Q: What surface does this antibody Fv cover? Its target is a restriction system protein with an Mrr-like N-terminal domain, from bacterial candidate phyla, and the sequence may be just one domain.

Target: MQKNSTKIANFSVNDLILFCIHSIVLNSEQCSFERLVKECFTLFPDTLKFSRYPIWPDSRKLDRPLRALRSEKLIIGDSKNYFILTKTGEEKALEVAKSLRQGKLL

Starting design: VH: EVQLVQSGAEVKKPGESLKISCKGSGYDFEFSATSWVRQMPGKGLEWMGFIVPFLSTINYAPSFQGQVTISADKSISTAYLQWSSLKASDTAMYYCARKSLYGGSNAFASWGQGTLVTVSS VL: DIQMTQSPSSLSASVGDRVTITCRASQSIILFLAWYQQKPGKAPKLLIYAASSLESGVPSRFSGSGSGTDFTLTISSLQPEDFATYYCQQGFNTPSTFGQGTKVEIK

The predicted pose of the binder on its target:
Amino acid sequence: MQKNSTKIANFSVNDLILFCIHSIVLNSEQCSFERLVKECFTLFPDTLKFSRYPIWPDSRKLDRPLRALRSEKLIIGDSKNYFILTKTGEEKALEVAKSLRQGKLL
Amino acid sequence: EVQLVQSGAEVKKPGESLKISCKGSGYDFEFSATSWVRQMPGKGLEWMGFIVPFLSTINYAPSFQGQVTISADKSISTAYLQWSSLKASDTAMYYCARKSLYGGSNAFASWGQGTLVTVSS
Amino acid sequence: DIQMTQSPSSLSASVGDRVTITCRASQSIILFLAWYQQKPGKAPKLLIYAASSLESGVPSRFSGSGSGTDFTLTISSLQPEDFATYYCQQGFNTPSTFGQGTKVEIK
């Protein structure tokens, strides 16, 4: 998503990860850690790619964002099970979605 | 205020086509999942499938795959349920519902008022 | 498909009674369970989500419990407006599925 790299810089990585969780659960899928890595790399590859091997996702880059999202009470769950949106998390994810659409990044 | 408003009741004959609608307001329709739920007379609730407009995904329950078509027009925030050839066994109340994602239950907090479809000779 | 079995299918109760309805899933659904109330001619109304969380605007006499495969809806003191049919619903796997319903009637 070449033209998205400049506009994506206006969103926190935490917001983009939250949107990915929202996208997965909207499709009635369980948001496992592995499914989240796939979604985030598909939609926002610059957030997860290895610098030297950009066709490969660096899943470690999710650790701090996921801790932050849990600390802010936007999600619950863990990487051994599933991530679930809270009510505040769903509201925030919809705000992010609207902003991404207005910026034509979707 | 979240609202889902469905098209009015229909009386049809077997073999006729039908398209019923569900217009959402008070929320972002494009980034929401809209489900259809059937309730046959005197029976329980049956989930038929859903559409998520921004994902361009449509998912059907196996028993409804190939029996109905779910679609949406995001420019007017409207989901559709459509039959190409109605059967008498399609007589039922049809609800649309918006999926709520919070809490992980994938519950339906918002419902349309229902569209009664009667198919009889 | 995950089958949801409610018990009982119907019950008769008086105002003030404690009412308990159970729902069993054919496989674990963790906490992906909701309860609905439906009155004749009306759309279902969400009461409980995530097995035990009370939906906004729902009276505190309604409560949900359980996890995994066994779930319970409790009405602590039945009111006249609570005579309705109740459904459980799993949102864990597609297709989402409902229990067959429990009709609560005036005794």
């Amino acid at each position: 998503m070449q033209k998205n790299s400049t506009k994506i810089a206006n969103f926190s990585v935490n917001d983009l990860i939250l949107f990915c969780i929202h996208s997965i659960v909207l499709n009635s899928e369980q948001c496992s850690f592995e499914r989240l890595v796939k979604e985030c790399f598909t939609l926002f590859p610059d957030t997860l790619k290895f610098s030297r091997y950009p066709i490969w996702p660096d899943s470690r880059k999710l650790d701090r964002p996921l801790r932050a999202l849990r600390s802010e009470k936007l999600i619950i769950g863990d990487s051994k099970n599933y991530f679930i949106l809270t009510k505040t998390g769903e509201e925030k994810a919809l705000e992010v979605a609207k902003s991404l659409r207005q910026g034509k990044l979707l | 205020e979240v609202q889902l408003v469905q098209s009015g009741a229909e009386v049809k004959k077997p073999g006729e086509s039908l398209k019923i609608s569900c217009k959402g307001s008070g929320y972002d329709f494009e980034f929401s999942a809209t489900s259809w739920v059937r309730q046959m007379p005197g029976k329980g609730l049956e989930w038929m499938g859903f559409i998520v407009p921004f994902l361009s995904t449509i998912n059907y329950a196996p028993s409804f795959q190939g029996q109905v078509t779910i679609s949406a027009d995001k420019s007017i925030s409207t989901a559709y349920l459509q039959w190409s050839s109605l059967k008498a066994s399609d007589t039922a109340m049809y609800y649309c519902a918006r999926k709520s994602l919070y809490g992980g239950s994938n519950a339906f907090a918002s419902w349309g008022q229902g569209t009664l479809v009667t198919v009889s000779s | 498909d995950i089958q949801m079995t409610q018990s009982p299918s119907s019950l008769s109760a008086s105002v003030g009674d404690r009412v308990t309805i159970t729902c069993r899933a054919s496989q674990s659904i963790i906490l992906f369970l909701a309860w609905y109330q439906q009155k004749p001619g009306k759309a279902p109304k969400l009461l409980i989500y995530a097995a035990s969380s009370l939906e906004s605007g729902v009276p505190s006499r309604f409560s949900g419990s359980g996890s995994g495969t066994d779930f319970t809806l409790t009405i602590s003191s039945l009111q006249p407006e609570d005579f309705a049919t109740y459904y459980c619903q799993q949102g864990f796997n597609t297709p989402s599925t409902f229990g067959q319903g429990t009709k609560v009637e005036i005794k």

A: It covers two helical stretches, F19 to N27 and K87 to R101, and the loops around Q30 and I84, a mix of hydrophobic, polar and charged surface. Antibody residues carry H: or L: for the heavy or light chain, numbered sequentially along each; target residues have no prefix. All structures and binding effects here are computed, with no experimental measurements behind them.

Q: What does L to Q at position H:55, in CDR-H2, do?

A: Predicted binding is about the same, so the starting sequence remains the working design. Leucine rests against N27, whereas glutamine hydrogen-bonds to S23, and H:T57 loses its hydrogen bond to N27. The gain and the losses seem to cancel.

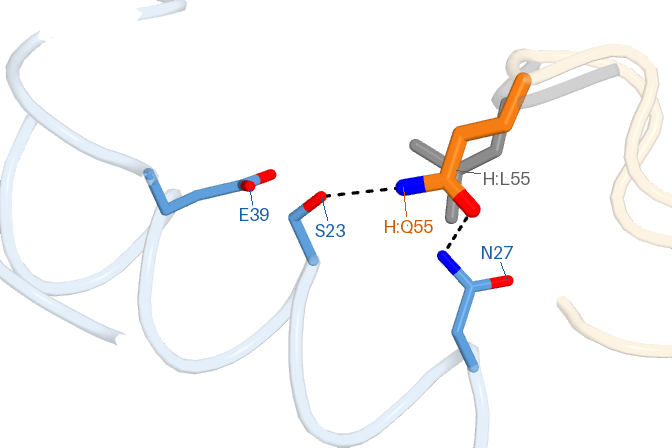
L to Q at H:55 near S23 and N27, with the old side chain gray, the new one orange and target residues blue. Here and below, any dashes link polar atoms that lie close in one sampled model; the text goes by what most predictions agree on, which may be fewer bonds.

Q: And K to S at position H:99, in CDR-H3?

A: Predicted binding is stronger, and this candidate becomes the working design. Lysine lies against L26 and hydrogen-bonds to its backbone and to S28, while serine only grazes E90. H:N106 now bonds to S28, though H:L101 leaves L85. Burying a long, charged side chain may cost more than its hydrogen bonds repay.

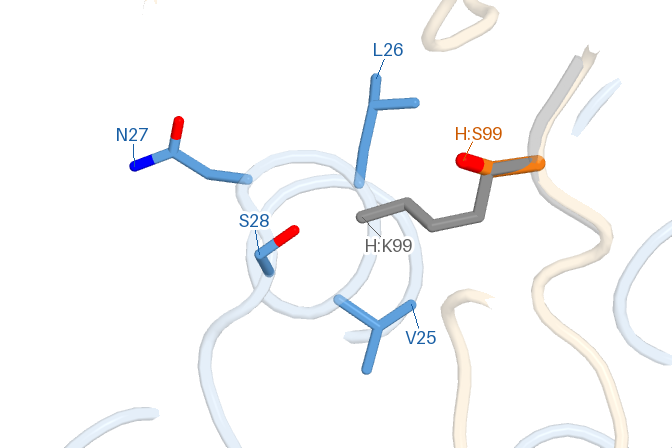
K to S at H:99, with V25, L26, N27 and S28.

Q: How about Y to F at position H:102, in the same loop?

A: It weakens predicted binding and is dropped. Both rings lie against T86 and K87, and phenylalanine's backbone hydrogen-bonds to E90. Elsewhere, H:R98 loses its salt bridge to E90, H:D28 switches its own from R101 to K98, and H:F31 gains L94 and K98. A ring with a polar group may suit this partly polar patch better, though the contacts show no role for the hydroxyl.

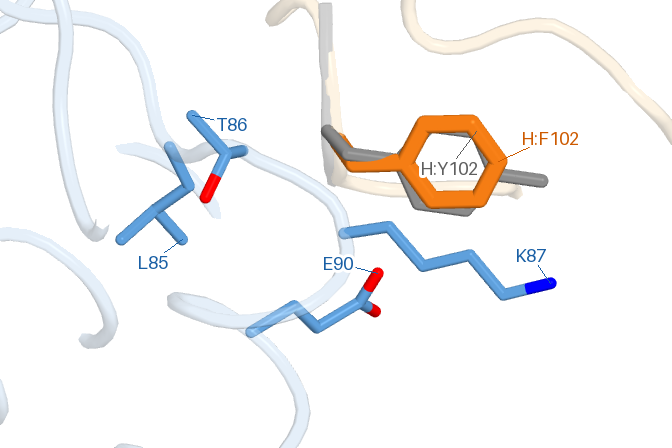
Y to F at H:102, with L85, T86, K87 and E90.

Q: What follows from S to D at position H:32, in CDR-H1?

A: Predicted binding is much weaker, so serine stays. It brushes L26, while aspartate finds no lasting contact. The neighbors shift as in the previous candidate, and H:L55 also loses N27. A carboxylate beside a hydrophobic leucine probably sheds water without finding a partner.

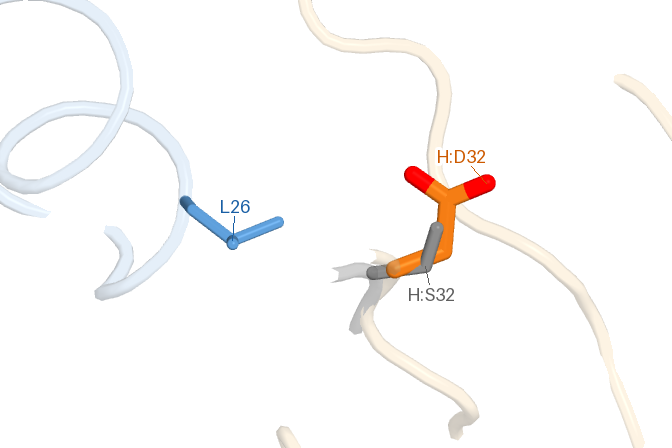
S to D at H:32, beside L26.

Q: Suppose G to R at position H:103 comes with F to E at position L:32?

A: The pair is rejected, with far weaker predicted binding. In the working design, the CDR-H3 glycine makes a backbone-to-backbone hydrogen bond with L85, and the CDR-L1 phenylalanine covers I84. The candidate cannot be placed reliably on the target. Arginine may crowd the close backbone approach, and glutamate is a poor partner for isoleucine, but their effects cannot be separated.

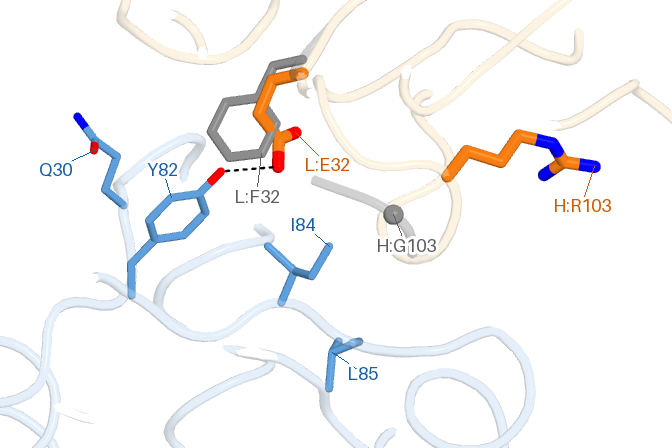
G to R at H:103 and F to E at L:32, with Q30, Y82, I84 and L85.

Q: What about D to Y at position H:28 together with R to W at position H:98?

A: Predicted binding weakens, and neither is kept. The CDR-H1 aspartate pairs with R101, and the arginine at the base of CDR-H3 with E90. Tyrosine instead lies on L94 and K98, while tryptophan makes no consistent contact. H:N106 also loses its bond to S28, and framework H:K74 comes near the similarly charged R101. Poorer charge matching is a plausible cause, with neither mutation singled out.

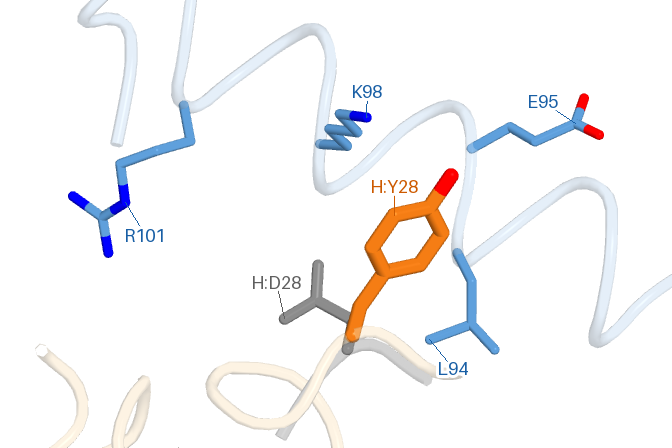
D to Y at H:28, with L94, E95, K98 and R101.

Q: And F to W at position H:31 with S to W at position H:32?

A: Much weaker predicted binding rules this candidate out. Phenylalanine sits against A97, R101 and the target's L106, and serine lightly touches L26. With the tryptophans, no dependable arrangement of the complex emerges. Adjacent large rings may overfill the space, though either alone could be responsible.

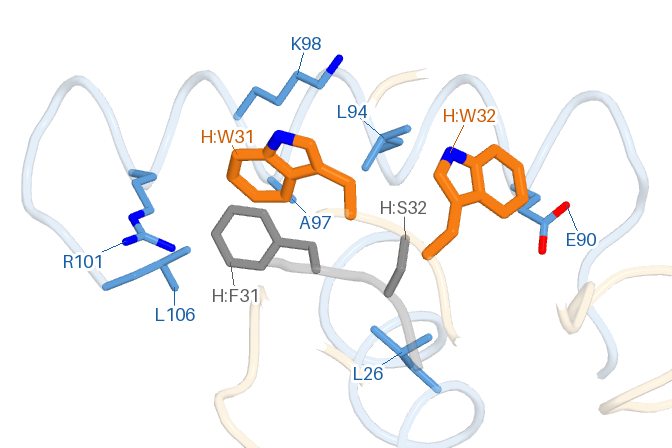
F to W at H:31 and S to W at H:32, with the target's L26, L94, A97, R101 and L106.

Q: How does P to V at position H:53 fare alongside I to S at position L:30?

A: Predicted binding grows stronger, and both enter the working design. Neither proline nor valine in CDR-H2 holds a contact with the target. In CDR-L1, isoleucine leans on Y82, which serine hardly reaches. Instead, L:F32 and L:F92 settle against Y82, and H:F31 gains L94, although H:R98 loses its salt bridge to E90. The smaller residue may make room for the aromatic rings, or removing proline may relax CDR-H2; the credit cannot be divided.

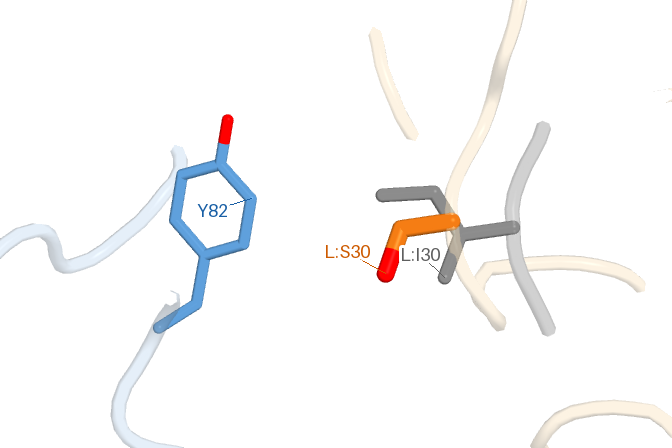
I to S at L:30, beside Y82.

Q: What comes of S to K at position H:100, in CDR-H3?

A: This candidate has stronger predicted binding and takes over as the working design. Serine skims E90, but lysine has no persistent contact, so a direct salt bridge is not the explanation. H:Y102 extends onto L85 and E90, H:F54 trades the target's L106 for A97, and H:N106 loses its bond to S28. The benefit may come from a reseated loop or a longer-range attraction to E90.

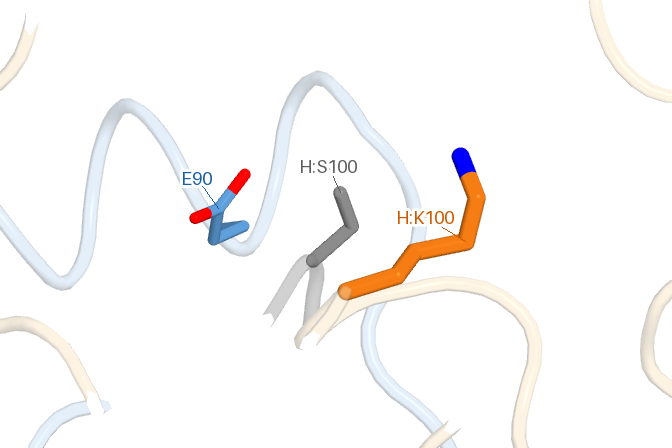
S to K at H:100, shown with E90.

Q: Does F to Y at position L:92, in CDR-L3, matter?

A: Predicted binding hardly changes, and phenylalanine stays. Either ring lies against Q30 and Y82. Tyrosine adds a hydrogen bond to Y82, and L:F32 picks up I84, without a clear return. The new bond may simply replace one to water.

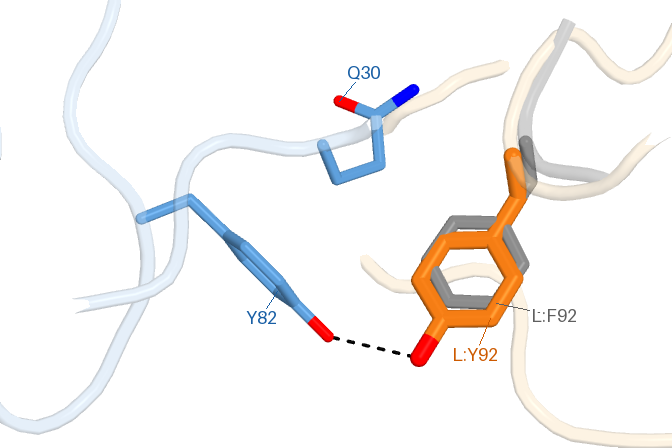
F to Y at L:92, with Q30 and Y82.

Q: And Y to W at position H:102?

A: It leaves predicted binding much as it is, so tyrosine is retained. Tryptophan covers the same L85, T86, K87 and E90, while H:F31 loses R101 and H:L101 loses E90. Like tyrosine and unlike phenylalanine, it has a polar group on its ring, which may be why it is tolerated.

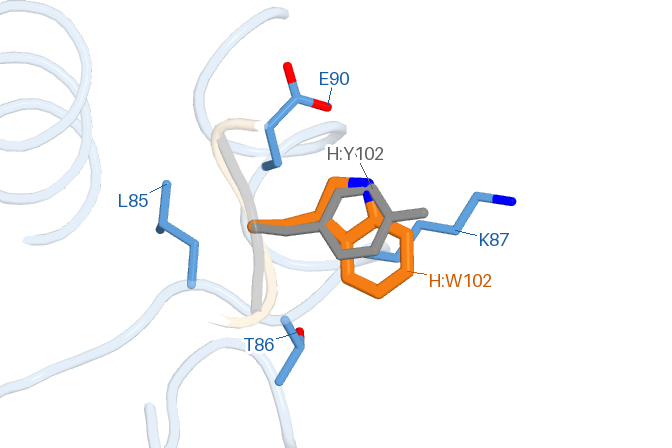
Y to W at H:102, with L85, T86, K87 and E90.

Q: Next door, what does L to Y at position H:101 do?

A: Predicted binding comes out weaker, and leucine stays. Both side chains meet V25, L26 and E90, and the tyrosine's backbone adds a hydrogen bond to E90. The contacts do not explain the loss; perhaps a branched aliphatic chain fits between the helices better than a long, flat ring.

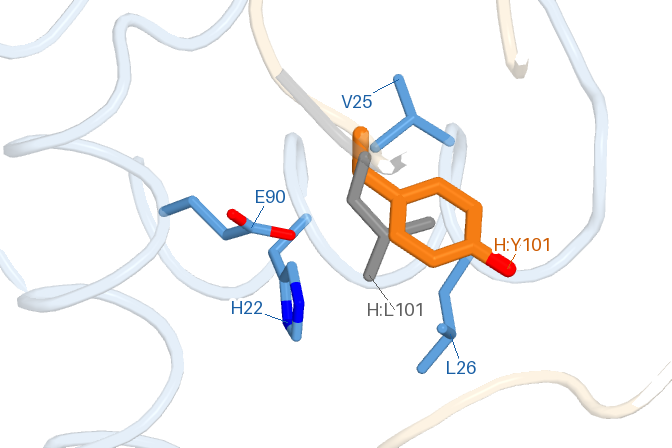
L to Y at H:101, with H22, V25, L26 and E90.

Q: What about N to D at position H:106, later in CDR-H3?

A: The mutation makes predicted binding far weaker and is discarded. Asparagine only brushes V25, S28, E29 and Q30, yet with aspartate the complex has no trustworthy placement. The two are similar in size, which points to repulsion from E29 or loss of the amide's hydrogen-bond donor.

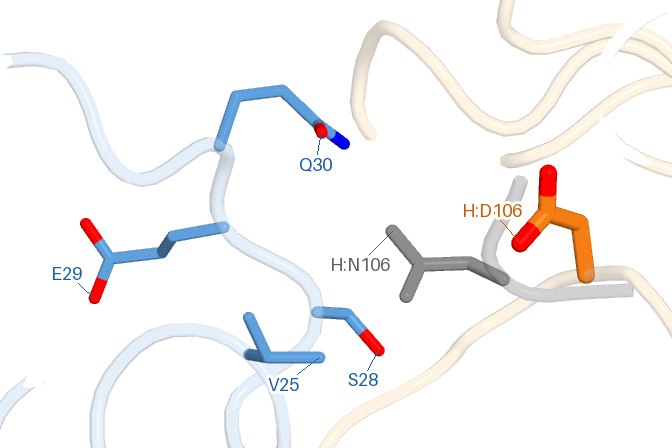
N to D at H:106, laid onto the earlier design's pose, with V25, S28, E29 and Q30.

Q: And F to Y at position H:50 combined with G to Q at position H:104?

A: Predicted binding is much weaker, so both are left behind. In CDR-H2, tyrosine keeps phenylalanine's contact with N27 and S28 and adds hydrogen bonds to N27, including its backbone. In CDR-H3, glycine grazes I84, while glutamine has no stable contact. H:F54 regains the target's L106. The loop may need glycine's flexibility, or the hydroxyl may be costly to bury; the pair does not reveal which.

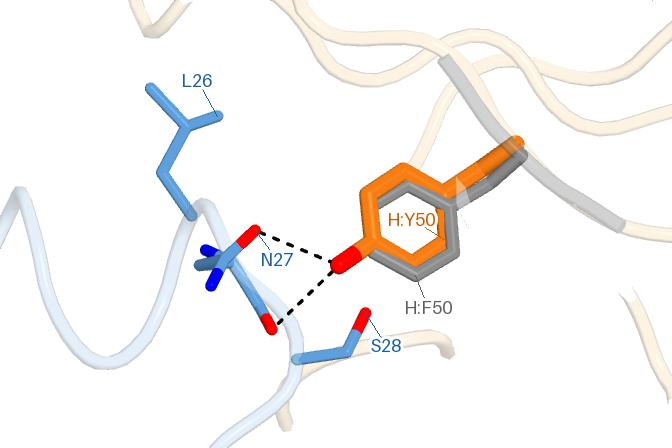
F to Y at H:50, with L26, N27 and S28.

Q: What happens with F to S at position H:54, in CDR-H2?

A: Predicted binding is essentially unchanged, and the working design stands. Phenylalanine lies against F19, A97 and R101, whereas serine just skims L26 and R101. The contacts would suggest a loss, so this ring apparently contributes less than it seems to.

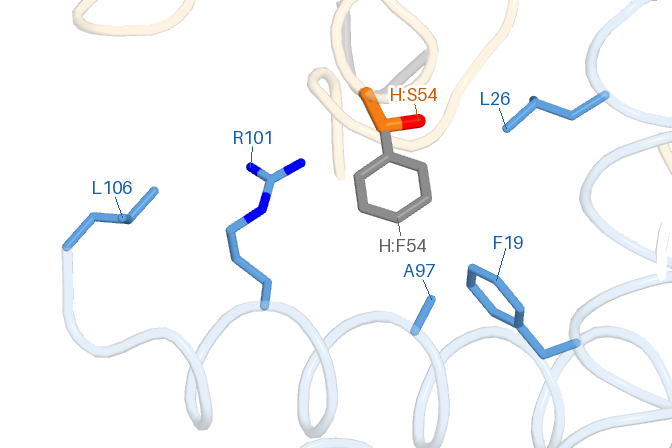
F to S at H:54, with the target's F19, L26, A97, R101 and L106.

Q: Which design is best overall?

A: The one carrying K to S at position H:99, P to V at position H:53, I to S at position L:30 and S to K at position H:100. Its predicted binding is far stronger than at the start, and its interface is modelled with confidence.

Final design: VH: EVQLVQSGAEVKKPGESLKISCKGSGYDFEFSATSWVRQMPGKGLEWMGFIVVFLSTINYAPSFQGQVTISADKSISTAYLQWSSLKASDTAMYYCARSKLYGGSNAFASWGQGTLVTVSS VL: DIQMTQSPSSLSASVGDRVTITCRASQSISLFLAWYQQKPGKAPKLLIYAASSLESGVPSRFSGSGSGTDFTLTISSLQPEDFATYYCQQGFNTPSTFGQGTKVEIK

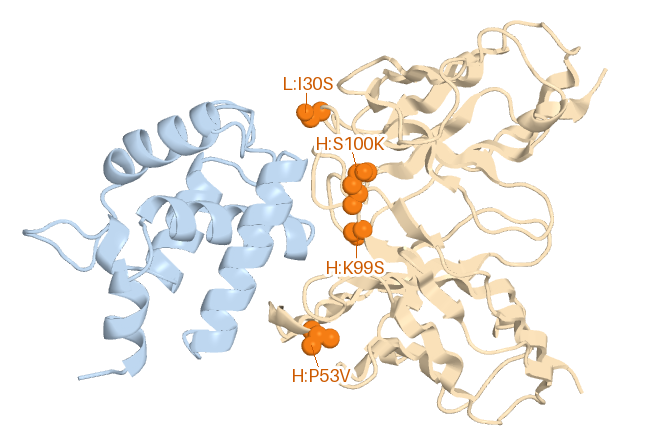
The whole final complex, with the target pale blue, the binder pale orange and side chains that differ from the start as orange spheres.

Q: What does this target want from a binder?

A: The predictions favor a CDR-H3 with leucine at H:101 against V25 and L26, tyrosine or tryptophan at H:102 along L85 to E90, and neutral asparagine at H:106. Serine is preferred to lysine at H:99, and lysine to serine at H:100.

Several other features are supported only by modelled contacts and paired mutations: glycine at H:103 for the backbone bond to L85, H:F31 on the helix from L94 to R101, H:F50 on N27 and S28, and aromatic rings from the light chain around Q30 and Y82, with a small L:30 nearby. The acidic H:D28 and H:E30 pair with K98 and R101. H:54, H:55 and L:92 each tolerate the substitution tried.

The predictions disfavor aspartate at H:32 or H:106, tyrosine at H:101, phenylalanine at H:102, and tryptophans at both H:31 and H:32. An added hydrogen bond is not enough to expect stronger binding; the gains here come with mutations that make little direct contact and appear to let their neighbors fit better.